The binder, an antibody Fv, covered a surface of strands and loops, edged by a short helix, on an HNH endonuclease signature motif containing protein from Bacteroides. The patch mixed aromatic and proline side chains with charged ones, and the sequence used may be only one domain of the protein. All structures and effects below came from a prediction model and may not reflect real binding.

Target sequence: MPVLILFCLKKFYRTAIIIFSKATLVQDGLRKDASGEYIHRDAYGKAEHPWGWEVDHIKPISEGGTNKLSNLRPLNIPANRGRNN

Starting heavy and light chains: VH: DVQLQESGPSLVKPSQTLSLTCSVTGDSITSEQWSWIRKFPGNRLEYMGYVNVSGIAFYNPSLKSRISITRDTSKNQYYLDLNSVTTEDTATYYCANTLLEYWGQGTLVTVSA VL: DIVLTQSPATLSVTPGNSVSLSCRASQSVENFLHWYQQKSHESPRLLIKAASTLASGIPSRFSGSGSGTDFTLSINSVETEDFGMYFCQQYYQQPSTFGGGTKLEIK

The two are predicted to dock like this:
């Protein structure tokens, strides 16, 4: 179980890096999400970081969207959660 | 070349609102996040807050009841309003992009009766 | 808030010698730490990004190291133009905070 859990986390991290790489490059480690907000490669899931980011569905699952990479984008957490609150 | 310029009063009376303008040239303010930072006498720096690309502002909790950061995209300017100032708000105020690569020259604001 | 403690407060050095400036965080900031230089009557200037990456246009005699809670700015062969204030800044969590600074002065 520890080995399987570590393997799953490593695969998820690689998927997150691929999703992050879809964002517009600014400089090493730093990109802009679809709204132009900064996101940092090393700040995945860091809600307290100004450049923290999370995975977002371009088309919501409830509206027929999928979990395919083509339907996933990185979004800045402060902006995304501020917009939705 | 991106340039930032602070403007506003150099003297404000206690209990009044300190209002500053940052004029940005060389880039659209809607393409970037913009910050206010201040430097107190004695060389202490404080990050006051920023407004993001979507126009949402984020404030230092120490100031959140008194601070407002807004922007006017048609003038390519963003603003600082600090309410109910005291002499402890005397500082040099800087505008900067949130990456802190581009800074204005700073403007000294003295709060004095 | 994350407190950044810089030491020493003042560092006297003869030009040509090398120095190291310390910044210690009250909790881990990973590598989310910048270094700035501020000379008299100037705005701060970004020197080091993300603990160790030299900012554009900064001479290679400047370098940064460390992660977590302990960070070092090093200046190899100090030049007369290097005298002034040096600040660290964490951007690991809001609100971003700065250290109290180290004044680098001629010995």
């Amino acid at each position: 179980m520890p080995v399987l859990i570590l393997f799953c986390l490593k695969k998820f991290y690689r998927t997150a890096i691929i999703i992050f790489s879809k964002a517009t490059l600014v400089q090493d480690g730093l990109r802009k999400d679809a709204s132009g907000e900064y996101i940092h490669r090393d700040a995945y899931g860091k809600a307290e970081h100004p450049w923290g980011w999370e995975v977002d569905h371009i088309k919501p699952i409830s509206e027929g969207g999928t979990n395919k990479l083509s339907n996933l984008r990185p979004l800045n957490i402060p902006a995304n959660r501020g917009r939705n609150n | 070349d991106v340039q930032l310029q602070e403007s506003g009063p150099s003297l404000v009376k206690p209990s009044q609102t300190l209002s500053l303008t940052c004029s940005v040239t060389g880039d659209s303010i809607t393409s970037e996040q913009w910050s206010w930072i201040r430097k107190f006498p004695g060389n202490r720096l404080e990050y006051m807050g920023y407004v993001n690309v979507s126009g949402i502002a984020f404030y230092n909790p120490s100031l959140k009841s008194r601070i407002s950061i807004t922007r006017d995209t048609s003038k390519n300017q963003y603003y600082l309003d600090l309410n109910s100032v005291t002499t402890e708000d005397t500082a040099t105020y800087y505008c900067a992009n949130t990456l802190l690569e581009y800074w204005g020259q700073g403007t000294l604001v003295t709060v004095s009766a | 808030d994350i407190v950044l403690t810089q030491s020493p407060a003042t560092l006297s050095v003869t030009p040509g010698n090398s120095v190291s400036l310390s910044c210690r965080a009250s909790q881990s900031v990973e590598n989310f730490l910048h270094w700035y230089q501020q000379k008299s009557h100037e705005s701060p200037r970004l020197l080091i990004k993300a603990a160790s990456t030299l900012a554009s246009g900064i001479p290679s005699r400047f370098s940064g190291s460390g992660s977590g809670t302990d960070f070092t700015l090093s200046i190899n062969s100090v030049e007369t133009e290097d005298f002034g204030m040096y600040f660290c800044q964490q951007y690991y969590q809001q609100p971003s905070t700065f250290g109290g600074g180290t004044k680098l002065e001629i010995k």

Residues were numbered sequentially along each chain, without an antibody numbering scheme. Each mutant was built on and compared with the incumbent, the best design so far, which was initially the starting Fv.

## Mutant 1: heavy 31 and 58

The heavy chain received S to D at position 31 and F to N at position 58. S31, in CDR-H1, had made a backbone hydrogen bond to target K32, and F58, in CDR-H2, had rested against target P78. The pair was predicted to be strongly deleterious. The mutant could not be placed on the target with confidence. Aromatic rings stack well on proline, which asparagine would cover poorly, but the added charge at position 31 may also have contributed.

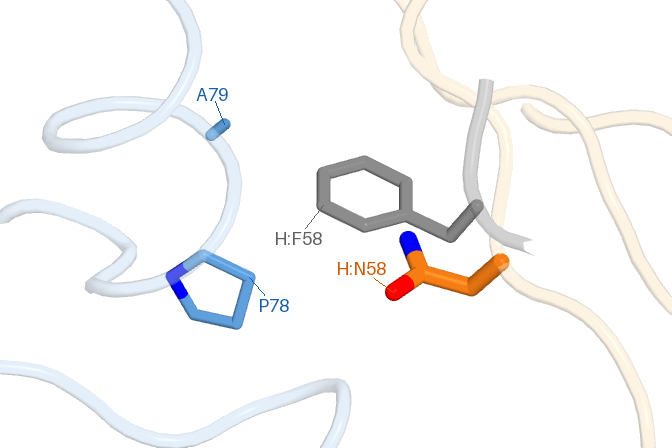
Heavy F to N at position 58 is shown near target P78 and A79, with the old side chain gray, the new one orange and target residues blue. Throughout, dashed lines are the polar contacts of just the one model drawn; the description keeps to bonds found in a majority of the models.

## Mutant 2: heavy 33

Heavy Q33, in CDR-H1, had hydrogen bonded to target E37. Substituting Q to L at position 33 was predicted to be highly deleterious, and no reliable binding mode emerged. Leucine has roughly the bulk of glutamine but no hydrogen bonding groups on its side chain, which suggested that the polar amide mattered.

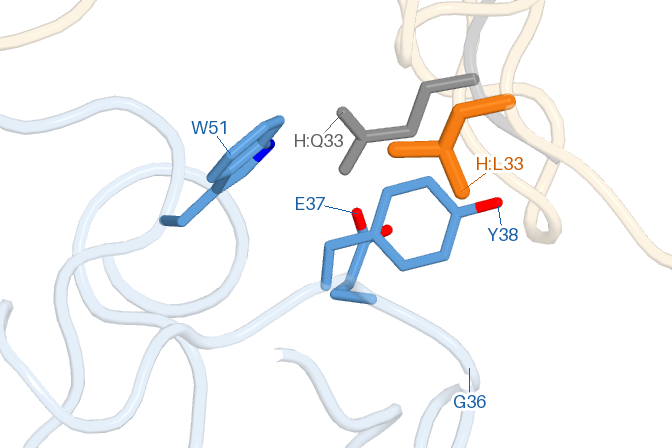
Heavy Q to L at position 33 is shown with target G36, E37, Y38 and W51.

## Mutant 3: heavy 33 and 58

This mutant combined heavy Q to P at position 33 with heavy F to Y at position 58, replacing the partners of target E37 and P78, respectively. A strongly deleterious effect was predicted, and the pose was uncertain. Proline removed the amide and may have strained the backbone. That could have been enough, so the effect of the tyrosine hydroxyl remained unknown.

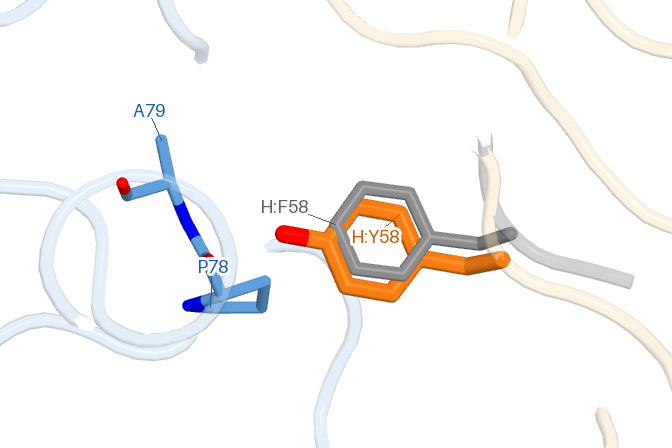
Heavy F to Y at position 58 is shown beside target P78 and A79.

## Mutant 4: heavy 58

Heavy F to L at position 58 was tested alone, exchanging the ring that lay on target P78 for a branched aliphatic group. It was predicted to be deleterious. No dependable pose was obtained, but because leucine is also hydrophobic, the size and flat face of phenylalanine probably counted.

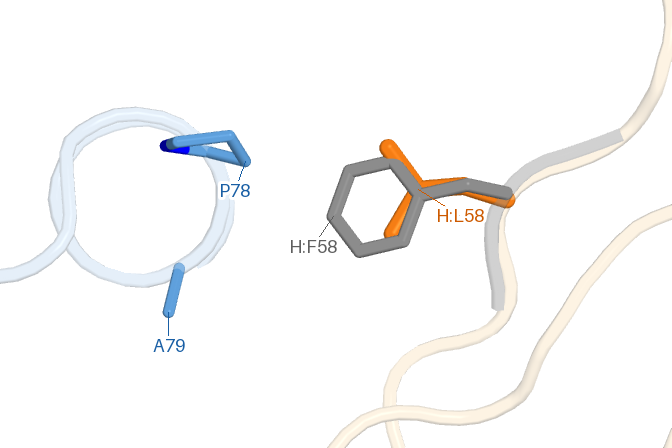
Heavy F to L at position 58 is overlaid on the incumbent's pose, near target P78 and A79.

## Mutant 5: heavy 33

Heavy Q to D at position 33 put a short acid in place of the amide that had bonded to target E37. The substitution was predicted to be severely deleterious, leaving the binder's placement unresolved. Aspartate cannot ordinarily donate a side chain hydrogen bond and would repel a nearby glutamate. Like leucine and proline, it lacked the long, neutral, polar side chain that this position appeared to need.

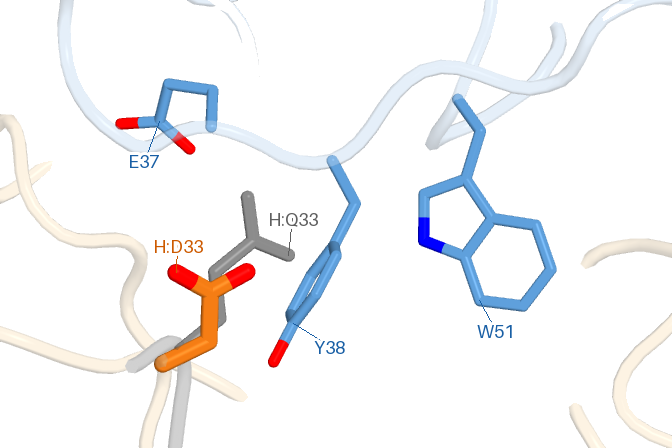
Heavy Q to D at position 33 is shown with target E37, Y38 and W51.

## Mutant 6: heavy 32 and light 93

Heavy E to D at position 32 was paired with light Q to G at position 93, in CDR-L3. Heavy E32 had lain against target Y38 and hydrogen bonded to it, while light Q93 had touched target E48. Together they were predicted to be beneficial, and the mutant became the incumbent.

Heavy D32 only grazed Y38 and light G93 had no stable partner, but the pose shifted. Heavy Y50 gained a hydrogen bond to target W51, heavy F58 reached target P50, and light E30 came close to the like charge of target D42. Heavy S31, V53 and I56 lost their contacts with target K32, G36 and G82, respectively. The benefit probably came from this reseating, which could not be assigned to either substitution.

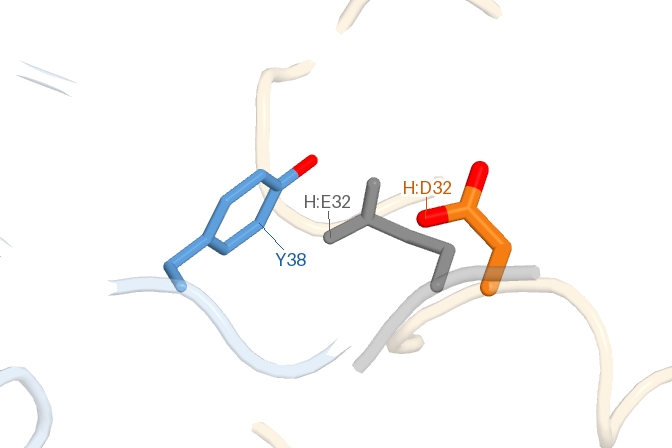
Heavy E to D at position 32 is shown next to target Y38.

## Mutant 7: heavy 56 and light 32

The substitutions were heavy I to V at position 56 and light F to L at position 32, in CDR-L1. Heavy I56 now lay against target P78, and light F32 covered target G29, L30 and H40. The combination was predicted to be strongly deleterious, with no trustworthy pose. Both replacements were smaller and may have left gaps, although their separate costs were not resolved.

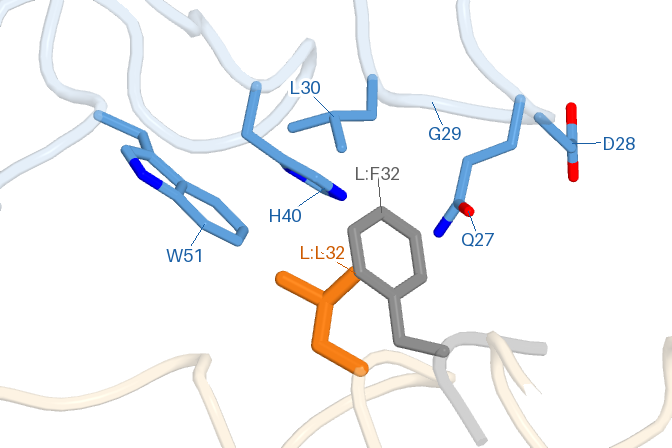
Light F to L at position 32 is shown among target Q27, D28, G29, L30, H40 and W51.

## Mutant 8: light 94 and 95

In CDR-L3, light Q to P at position 94 was made together with light P to I at position 95. Q94 had touched target P50, whereas P95 had no lasting target contact. The prediction was beneficial, and both substitutions were carried forward. Light P94 still met target P50, and I95 made no regular contact. The contacts did not explain the gain, though moving the proline may have favored a better loop shape.

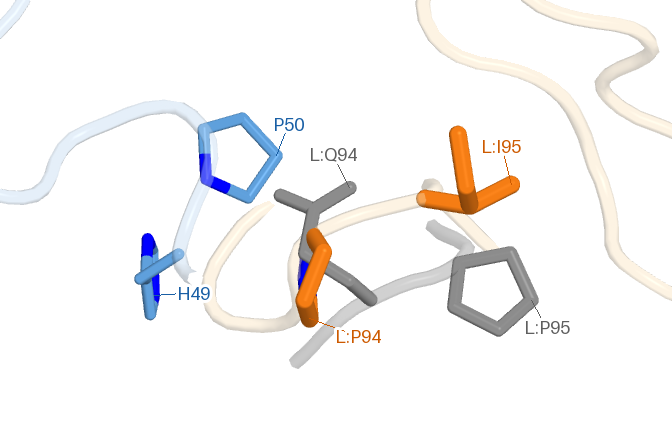
Light Q to P at position 94 and P to I at position 95 are shown near target H49 and P50.

## Mutant 9: light 55

Light A to L at position 55 enlarged a CDR-L2 residue that had no consistent contact with the target. The change was predicted to be neutral and was not kept. Leucine did not engage the target either, as expected for a position outside the interface.

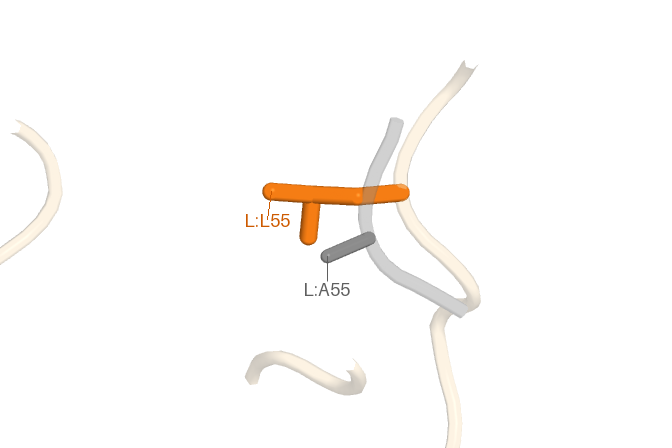
Light A to L at position 55 is shown with no target residue close enough to draw.

## Mutant 10: heavy 53

Heavy V53, in CDR-H2, sat against target G36 and E37 in the incumbent and made a backbone hydrogen bond to E37. V to G at position 53 was predicted to be deleterious. The backbone bond survived, and heavy Q33 regained a hydrogen bond to E37, but the valine's packing was gone. Lost surface coverage, perhaps with a more flexible loop, apparently outweighed the extra bond.

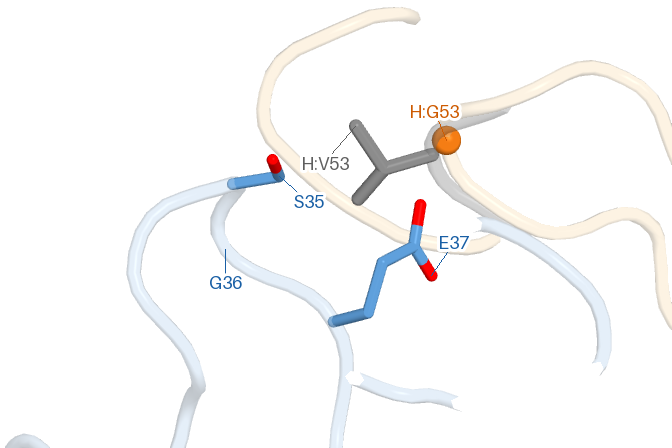
Heavy V to G at position 53 is shown with target S35, G36 and E37.

## Mutant 11: heavy 58 and light 91

Heavy F to L at position 58 was combined with light Y to F at position 91. Heavy F58 had spanned target P50 and P78, and light Y91, in CDR-L3, had both touched and hydrogen bonded to target Q27. The model predicted a strongly deleterious effect.

Heavy L58 reached only P50, and light F91 lay against target W51 instead of Q27. Light N31 also lost its hydrogen bond to Q27, although heavy Q33 gained one to target E37. Since the leucine had been unfavorable alone, removal of the hydroxyl was probably only part of the cause.

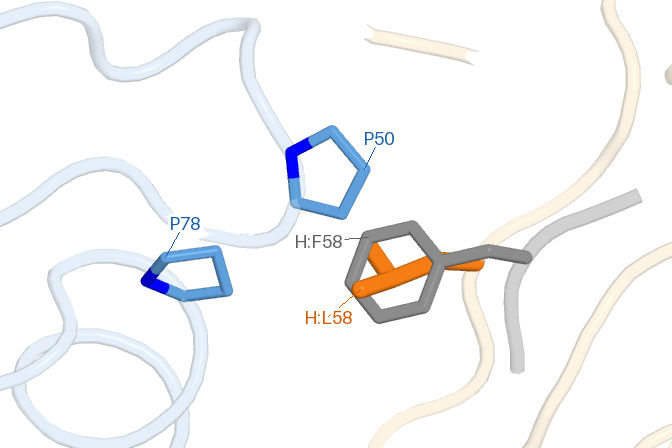
Heavy F to L at position 58 is shown with target P50 and P78.

## Mutant 12: heavy 50 and 99

The heavy chain received Y to T at position 50 and L to T at position 99. Y50, in CDR-H2, had hydrogen bonded to target W51, and L99, in CDR-H3, had nestled against target Y38 and W51. This pair was predicted to be neutral, so the incumbent stood.

Neither threonine held W51, although T99 still touched Y38. Light N31 and Y91 lost their hydrogen bonds to target Q27, and light F32 left target L30. In exchange, heavy S31, D32 and Q33 formed hydrogen bonds to target K32, Y38 and E37, respectively. The gains in CDR-H1 seemed to offset the losses.

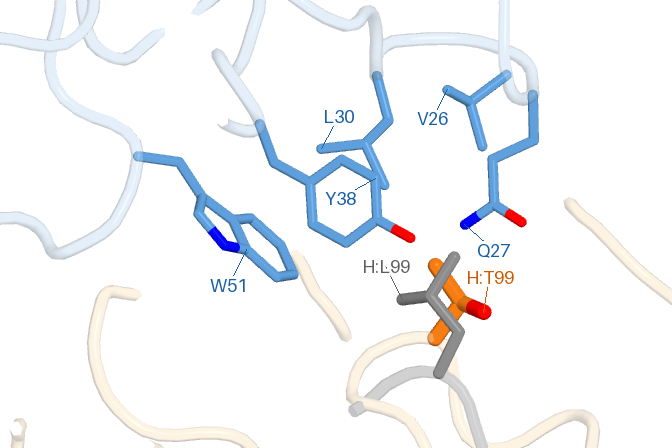
Heavy L to T at position 99 is shown with target V26, Q27, L30, Y38 and W51.

## Mutant 13: heavy 56 and 58

Heavy I to S at position 56 accompanied heavy F to L at position 58. Both original residues had contacted target P78, and F58 had also covered target P50. The outcome was predicted to be highly deleterious, and the complex could not be modelled confidently. Shrinking both side chains likely stripped away the hydrophobic cover of P78.

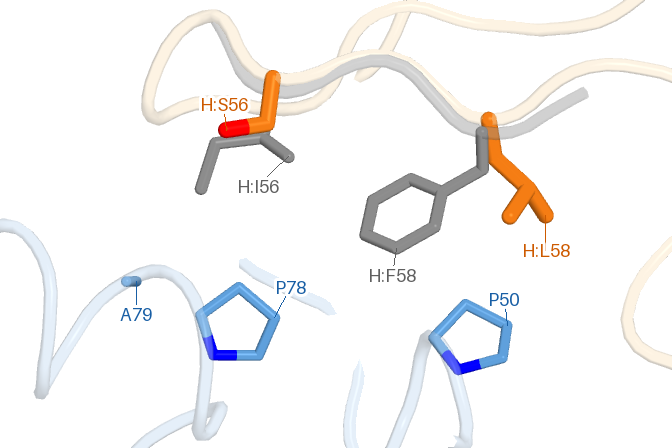
Heavy I to S at position 56 and F to L at position 58 are shown near target P50, P78 and A79.

## Mutant 14: heavy 101

Heavy E to G at position 101 removed a CDR-H3 acid that had no persistent target partner. It was predicted to be beneficial and entered the incumbent. Glycine made no stable contact either, but heavy D32 now formed a salt bridge with target K32, and it hydrogen bonded to and leaned on target Y38. The effect therefore appeared indirect, perhaps arising from altered loop shape or reduced negative charge.

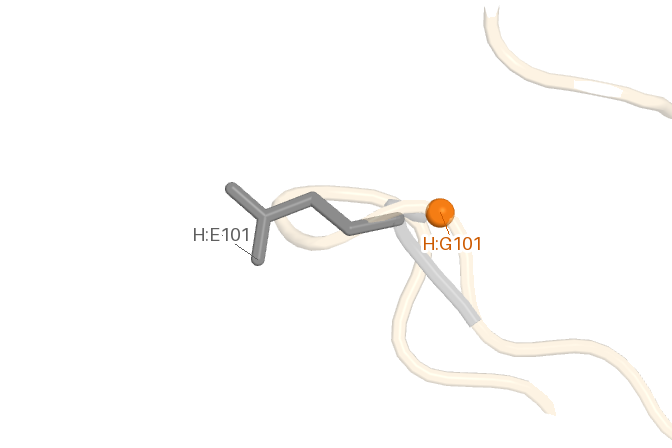
Heavy E to G at position 101 is shown with no target residue within drawing range.

## Mutant 15: light 30

Light E30, in CDR-L1, had been sitting close to target D42, another acid. For E to S at position 30, the predicted effect was beneficial, and the substitution was retained. Serine had no fixed partner, but light Y92 gained a backbone hydrogen bond to target H40 and settled against D42, while light P94 lost contact with target P50. Relief of charge repulsion probably let the light chain sit more closely here.

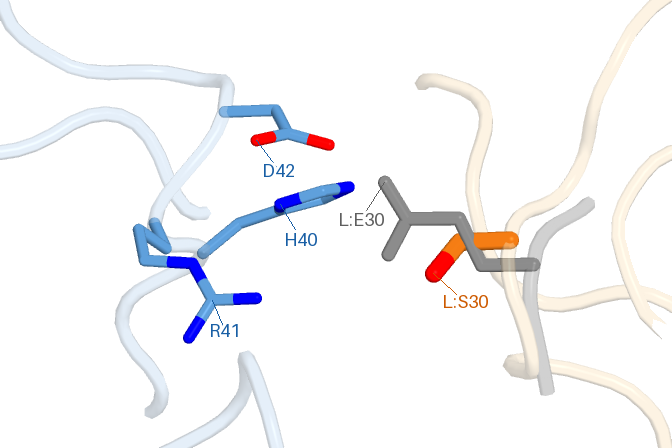
Light E to S at position 30 is shown near target H40, R41 and D42.

## Mutant 16: heavy 58 and light 92

Heavy F to W at position 58 was paired with light Y to S at position 92. Heavy F58 had covered target P50 and P78. Light Y92, in CDR-L3, had lain against target H40 and D42, with a hydrogen bond to D42 and backbone bonds to target H40 and H49. The mutant was predicted to be strongly deleterious.

Heavy W58 still touched both prolines, whereas light S92 kept only the backbone bond to H49. Light A50 and Y91 lost their packing against target Q27. Heavy S31 and light N31 gained hydrogen bonds to target K32 and D28, respectively, and light P94 returned to target P50, but these did not compensate. Loss of the tyrosine was the more evident explanation, although a cost from the bulkier tryptophan was not excluded.

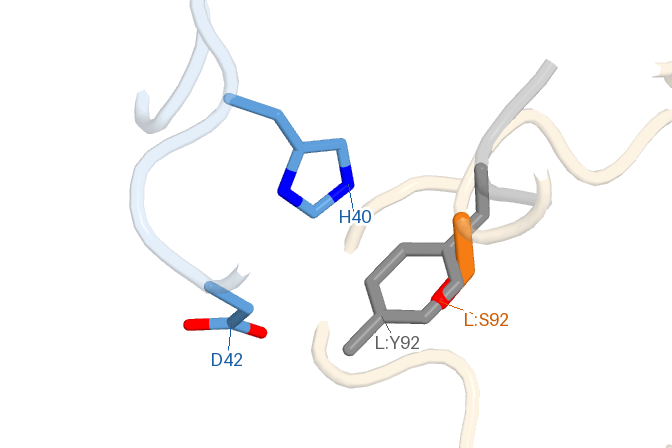
Light Y to S at position 92 is shown with target H40 and D42.

## The final design and the target's preferences

The best design was mutant 15, which was predicted to be far better than the start and had a confidently modelled interface. Its heavy chain carried E to D at position 32 and E to G at position 101. Its light chain carried E to S at position 30, Q to G at position 93, Q to P at position 94 and P to I at position 95.

Final heavy and light chains: VH: DVQLQESGPSLVKPSQTLSLTCSVTGDSITSDQWSWIRKFPGNRLEYMGYVNVSGIAFYNPSLKSRISITRDTSKNQYYLDLNSVTTEDTATYYCANTLLGYWGQGTLVTVSA VL: DIVLTQSPATLSVTPGNSVSLSCRASQSVSNFLHWYQQKSHESPRLLIKAASTLASGIPSRFSGSGSGTDFTLSINSVETEDFGMYFCQQYYGPISTFGGGTKLEIK

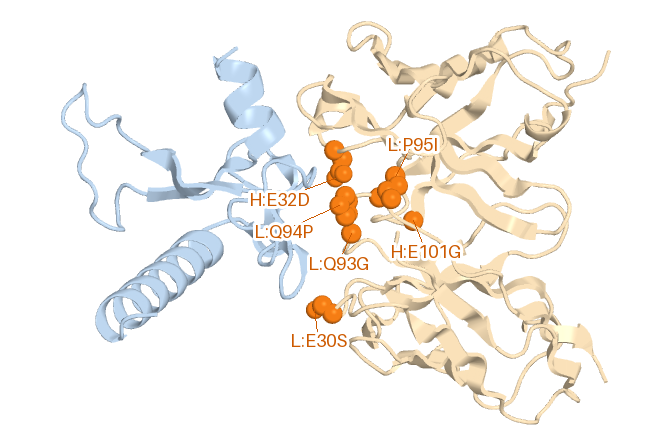
The final complex is shown with the target pale blue, the binder pale orange and side chains that differ from the start as orange spheres.

On the heavy chain, the predictions favored phenylalanine at 58 across target P50 and P78, supported by isoleucine at 56. They favored glutamine at 33, which finally engaged target Y38 and W51, and aspartate at 32, facing target K32 and Y38. Target E37 was held by hydrogen bonds from heavy N52, S54 and the backbone of V53, whose side chain added useful packing. Heavy Y50 and L99 contacted target W51 but were jointly replaceable by threonine.

On the light chain, the predictions favored aromatic residues: F32 over target G29, L30 and H40, Y91 alongside N31 at target Q27, and Y92 at target H40 and D42. The evidence for these rings came only from paired substitutions. Small, uncharged residues were preferred at light 30 and heavy 101, as was glycine, proline and isoleucine at light 93 to 95. The changes to avoid were an acid near target D42, loss of the amide at heavy 33, and smaller side chains at heavy 53 and 58 or, less certainly, in place of the light chain's rings.